# Side-chain swaps in a nanobody against a Bacillus cereus thermonuclease family protein

The surface this nanobody covers spans strands, loops and helices of a Bacillus cereus thermonuclease family protein, mixing greasy patches with acidic and basic side chains. All structures and binding effects here are computed, not measured.

Target sequence: MDGDTIIVDNKGQEKKVRMLLLDTPESVKPNEAPMPYRKEASHYTKQLLEGKTVELVYDKGQKQDHYQRDLAYVFLNRKCVESEILREGLGVVRYVKEPNTTLYEDFKQAQEEEKKEKKGVWSKNGYVTQKGKETSYN

Starting nanobody: EVQLQASGGGLVQAGGSLRLSCAASRSLNSFLYVGWYRQAPGKQRELVASINKLGSTTYPDSVKGRFAISRDNAENTVYLQMNSLKPEDTAVYYCNTIDALIREFWGQGTQVTVSS

Numbering runs sequentially along each chain, without an antibody scheme. Each round makes its swaps in the reference, the best design so far. Residues belong to the binder unless marked as the target's.

## Round 1: L101K

Problem: What does L101K do in CDR3?

Solution: Predicted affinity is much lower. L101 rests on the target's helical R87, A110 and E113, whereas the lysine variant finds no reliable binding pose. A positive charge near target R87 may be unwelcome.

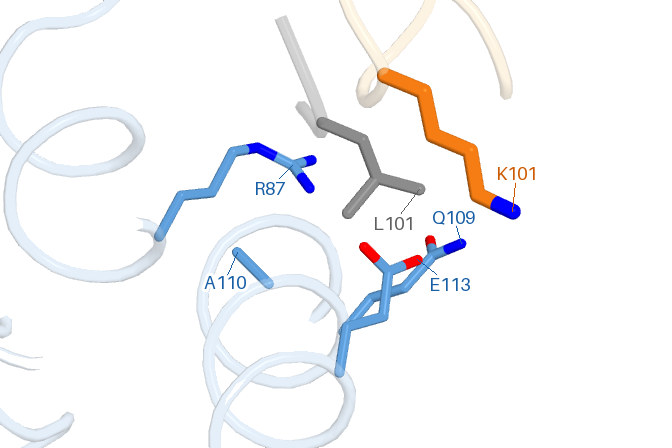
L101K beside target R87, Q109, A110 and E113, with the old side chain gray, the new one orange and target residues blue. Here and below, any dashes link polar atoms that lie close in one sampled model; the text counts only contacts that most of the models share.

## Round 2: T58H and L101Q

Problem: What follows from T58H in CDR2 together with L101Q?

Solution: Predicted affinity is about the same. T58 grazes target E55, while H58 makes no lasting contact. Q101 leaves target R87 but keeps A110 and hydrogen-bonds to E113, perhaps an even trade. Neither swap is kept.

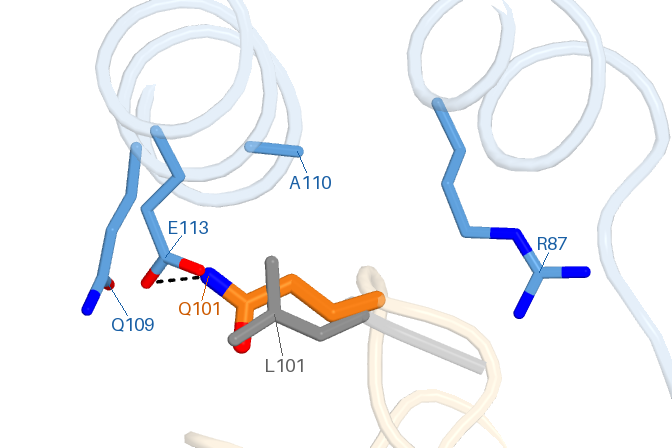
L101Q near target R87, Q109, A110 and E113.

## Round 3: G55L

Problem: How does G55L in CDR2 fare?

Solution: Predicted binding is essentially unchanged. Neither glycine nor leucine steadily touches the target, so the added bulk seems to have nothing to grip. G55 stays.

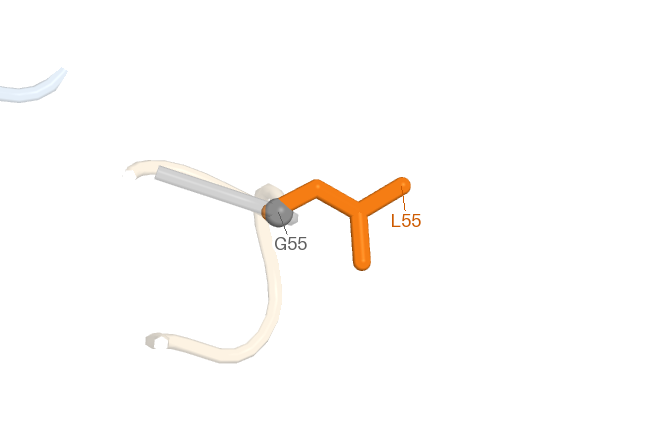
G55L, with no target residue close enough to draw.

## Round 4: V34M

Problem: What comes of V34M in CDR1?

Solution: The variant is predicted to bind better and becomes the reference. Neither side chain holds a target contact, so the interface does not explain the gain. Methionine might change the packing that supports CDR1.

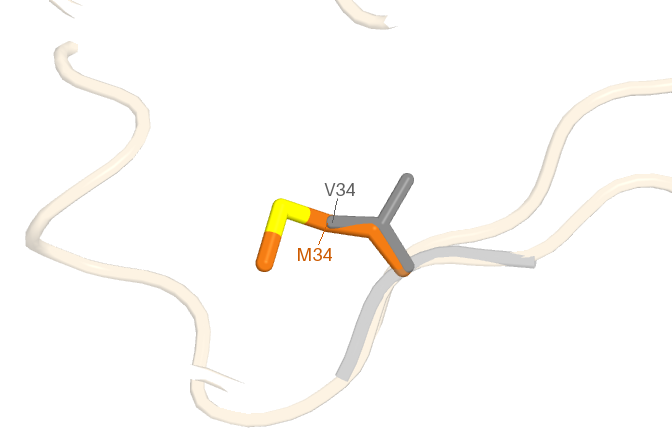
V34M, with no target residue near enough to show.

## Round 5: L32Q and N52T

Problem: What happens with L32Q in CDR1 and N52T in CDR2?

Solution: Predicted affinity is higher, and both swaps are carried forward. L32 lies against target F75, C80 and D106; Q32 instead hydrogen-bonds to S83 and D106. N52 only brushes target E55 and V57, whereas T52 packs against F75.

A100 loses its backbone bond to target S83, while L54, S56 and L101 gain contact with target L103, V57 and Q109 respectively. An amide plausibly suits the polar site and threonine's methyl the aromatic ring, but neither swap can be credited alone.

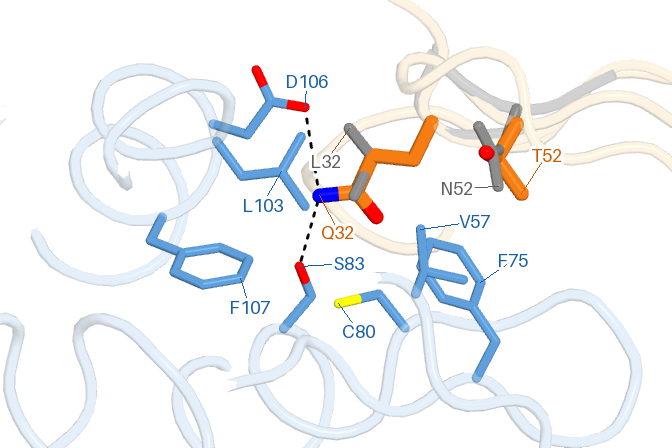
L32Q and N52T among target V57, F75, C80, S83 and D106.

## Round 6: L101N

Problem: How does L101N compare with the reference?

Solution: It is predicted to bind far worse. N101 keeps the backbone hydrogen bond to target R87 but trades leucine's packing on R87, Q109 and A110 for hydrogen bonds to Q109 and E113. I102 also reaches target R87, and R103 pairs with target E113. These additions apparently cannot replace the nonpolar cover.

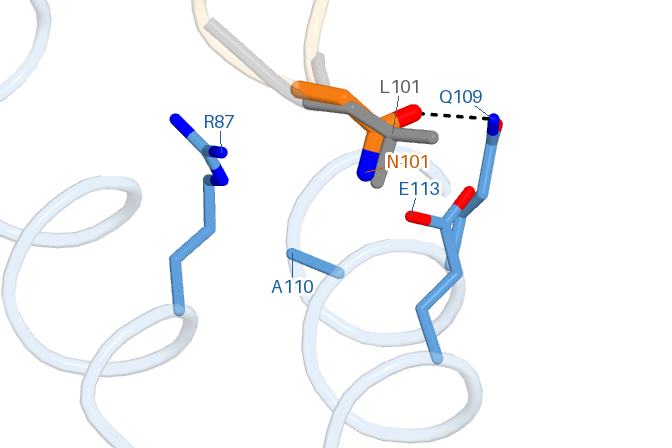
L101N beside target R87, Q109, A110 and E113.

## Round 7: Y33R

Problem: What is the effect of Y33R in CDR1?

Solution: Predicted affinity is far lower. Y33 leans on target R78, and with arginine the complex has no dependable model. Repulsion between the positive side chains is a likely cause.

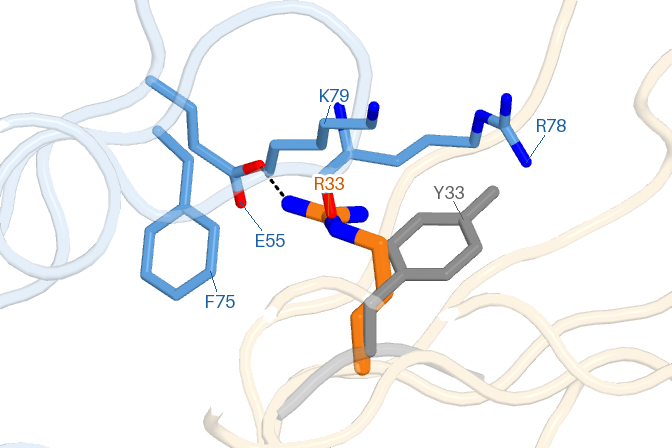
Y33R near target E55, F75, R78 and K79.

## Round 8: Y33Q and L101F

Problem: How do Y33Q and L101F fare together?

Solution: The pair is predicted to bind much worse. No trustworthy pose remains to show what replaces Y33 on target R78 or L101 on the target's helices. Either swap, or both, could be responsible.

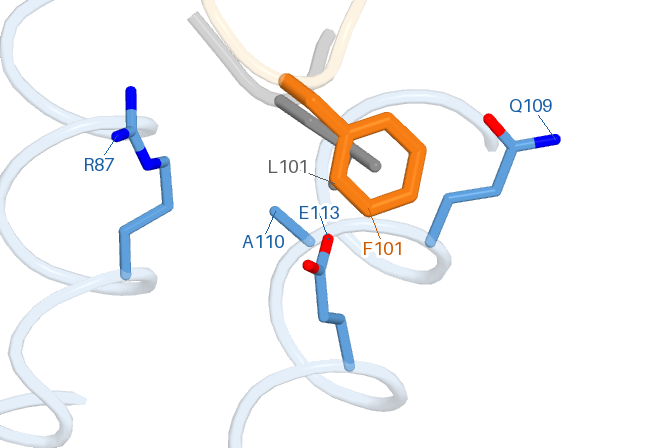
L101F beside target R87, Q109, A110 and E113.

## Round 9: Y33W and L101G

Problem: What results from combining Y33W with L101G?

Solution: Predicted affinity is lower. W33 retains target R78 and adds F75, which Q32 now touches too. G101 keeps only the backbone bond to target R87. The lost leucine packing may outweigh the new aromatic contact.

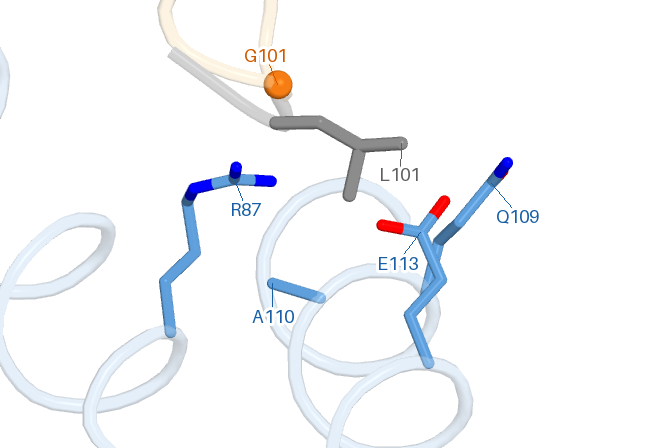
L101G near target R87, Q109, A110 and E113.

## Round 10: L54N

Problem: What does L54N do in CDR2?

Solution: The design is predicted to bind far worse. L54 nestles among target V57, D59, Y73, T102 and L103, and asparagine yields no credible placement of the binder. This largely nonpolar patch probably suits a small amide poorly.

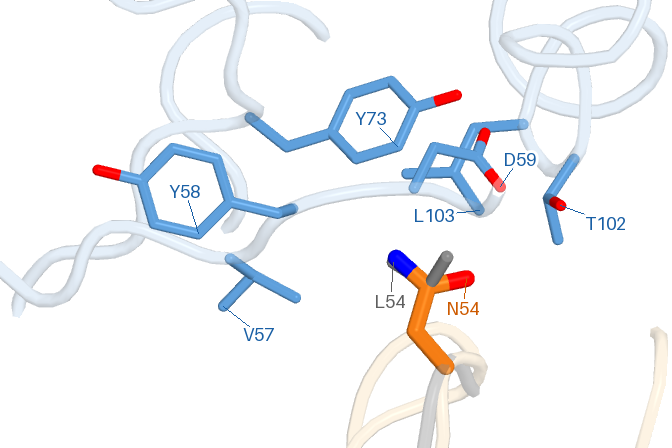
L54N laid onto the reference pose, near target V57, D59, Y73, T102 and L103.

## Round 11: L101G

Problem: How does L101G behave alone?

Solution: Predicted affinity is much lower. Glycine has no side chain to cover target R87, Q109 and A110, and the pose becomes uncertain. The milder loss in round 9 suggests that W33 partly compensated there.

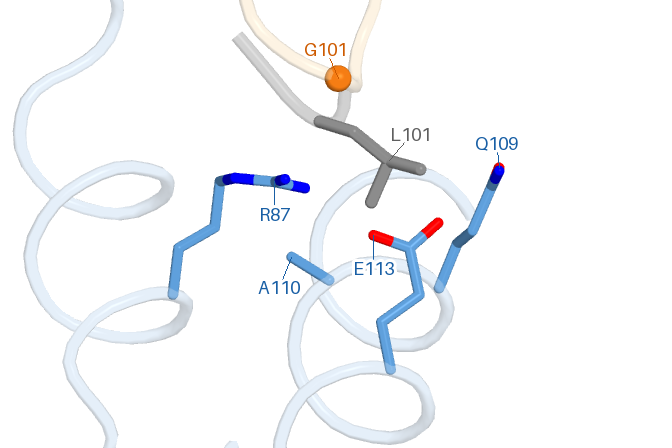
L101G with target R87, Q109, A110 and E113.

## Round 12: I98R

Problem: What follows from I98R in CDR3?

Solution: It is predicted to bind much worse. I98 packs against target R78, while R98 bonds to that residue's backbone and touches target K79. Framework Y37 and L47 gain contact with target R78, but N96 loses its hydrogen bond to it and E104 its salt bridge. Extra positive charge likely unsettles this basic loop.

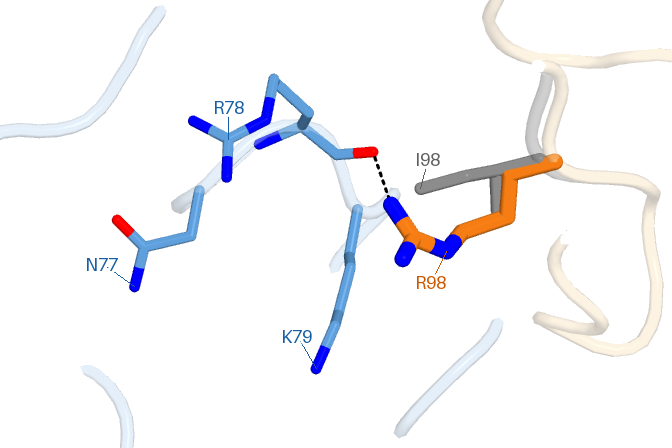
I98R beside target N77, R78 and K79.

## Round 13: T52K

Problem: How does T52K fare in CDR2?

Solution: Predicted affinity is far lower. T52 sits against target F75, and the lysine variant cannot be placed with confidence. A long, charged chain may not fit where the compact threonine does.

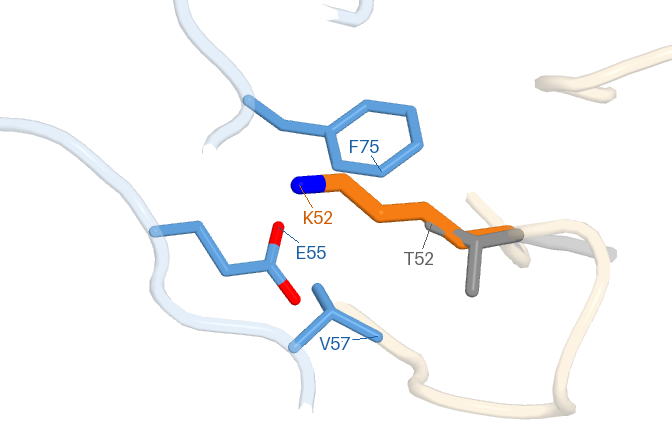
T52K laid onto the reference pose, near target E55, V57 and F75.

## Round 14: K53Y and S56H

Problem: What do K53Y and S56H do together in CDR2?

Solution: The variant is predicted to bind far worse and has no reliable pose. K53 forms a salt bridge with target D106 and touches L103; S56 hydrogen-bonds to target E55 and touches V57. Tyrosine removes the charge and histidine adds bulk, but their effects cannot be separated.

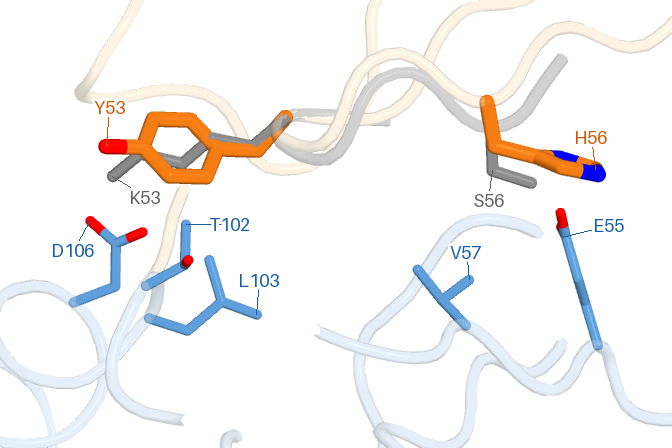
K53Y and S56H near target E55, V57, L103 and D106.

## Round 15: I102S

Problem: What is the outcome of I102S in CDR3?

Solution: Predicted affinity is much lower. I102 covers target K79, S83 and E84. Serine keeps K79 and hydrogen-bonds to E84 but leaves S83. L101 also slips off target R87, although Y37 gains a bond to target R78. Nonpolar bulk seems more valuable here than a hydrogen bond.

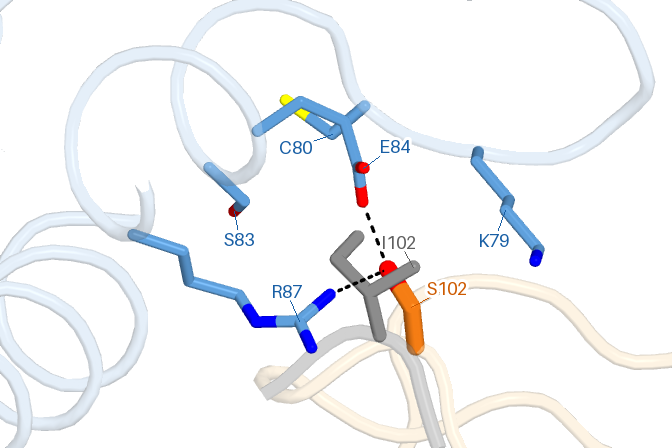
I102S beside target K79, S83, E84 and R87.

## Round 16: L101Q

Problem: How does L101Q do by itself?

Solution: It is predicted to bind worse. Leucine's packing and backbone bond give way to glancing contact with target R87, Q109 and E113, and Q32 loses packing on target D106. Round 2 differed in both its reference and its accompanying T58H, so glutamine's effect may depend on context.

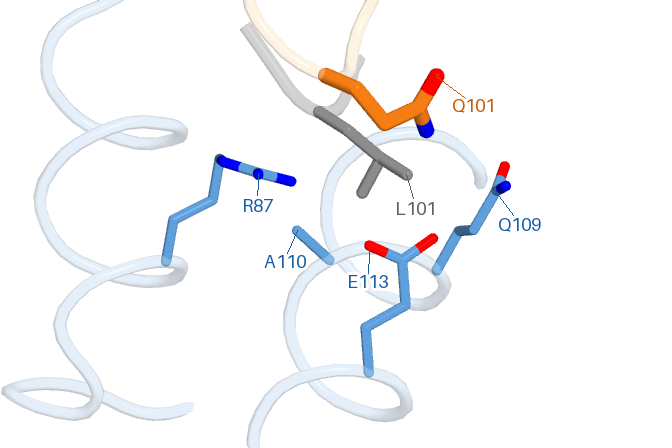
L101Q beside target R87, Q109, A110 and E113.

## Round 17: E104W

Problem: What comes of E104W in CDR3?

Solution: Predicted affinity is far lower. E104 forms a salt bridge with target R78, and tryptophan leaves the binding pose unresolved. Losing an acid beside the basic loop, adding a large ring, or both may explain this.

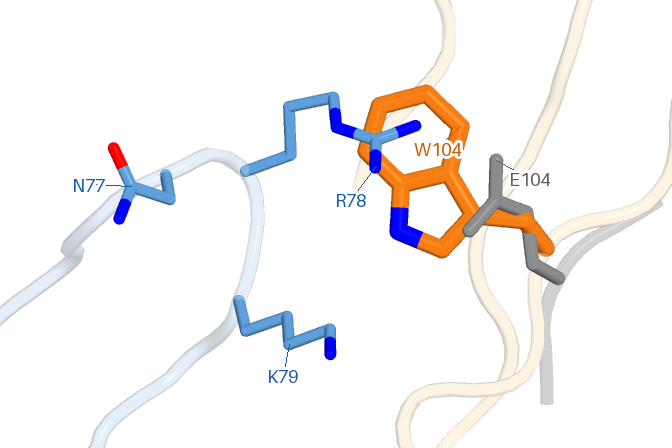
E104W laid onto the reference pose, near target N77, R78 and K79.

## Round 18: Y33N

Problem: What does Y33N do in CDR1?

Solution: The variant is predicted to bind better and is kept. Where tyrosine simply leans on target R78, asparagine also hydrogen-bonds to its side chain and backbone. Y37 gains a hydrogen bond to that arginine, and L47 and S50 pack against it. E104 loses target R78 and pairs with target K79 in the resulting model. The short, neutral amide may let the arginine settle closer to the binder.

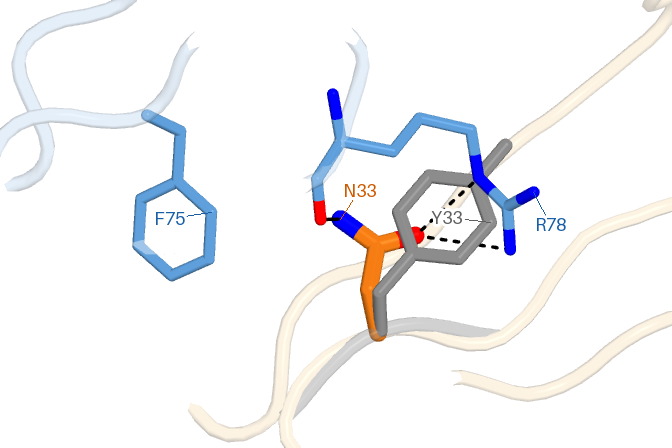
Y33N beside target F75 and R78.

## What this target wants

The best design carries L32Q, Y33N, V34M and N52T. It is predicted to bind far better than the start, with a confidently modelled interface.

Final nanobody: EVQLQASGGGLVQAGGSLRLSCAASRSLNSFQNMGWYRQAPGKQRELVASITKLGSTTYPDSVKGRFAISRDNAENTVYLQMNSLKPEDTAVYYCNTIDALIREFWGQGTQVTVSS

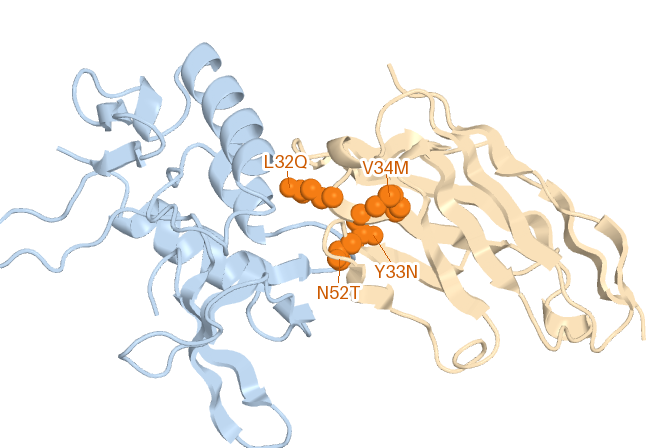
The final complex, with the target pale blue, the binder pale orange and side chains that differ from the start as orange spheres.

The predictions favor aliphatic side chains at the main packing sites: L54 on the patch around target V57 and Y73, L101 on target R87, Q109 and A110, and I102 on target K79, S83 and E84. Polar replacements at these positions generally lower predicted affinity, even when they add hydrogen bonds.

Around the target's R78 and K79, the predictions favor a short amide at 33, nonpolar I98 and acidic E104, supported by Y37, L47, S50 and N96. Arginine at 33 or 98 is best avoided, as are lysine at 52 or 101, glycine at 101 and tryptophan at 104.

The favored design also places Q32 at target S83 and D106, compact T52 on target F75, positive K53 at target D106 and small S56 at target E55, though the evidence for these comes largely from paired swaps. M34 improves predicted binding without any steady contact with the target.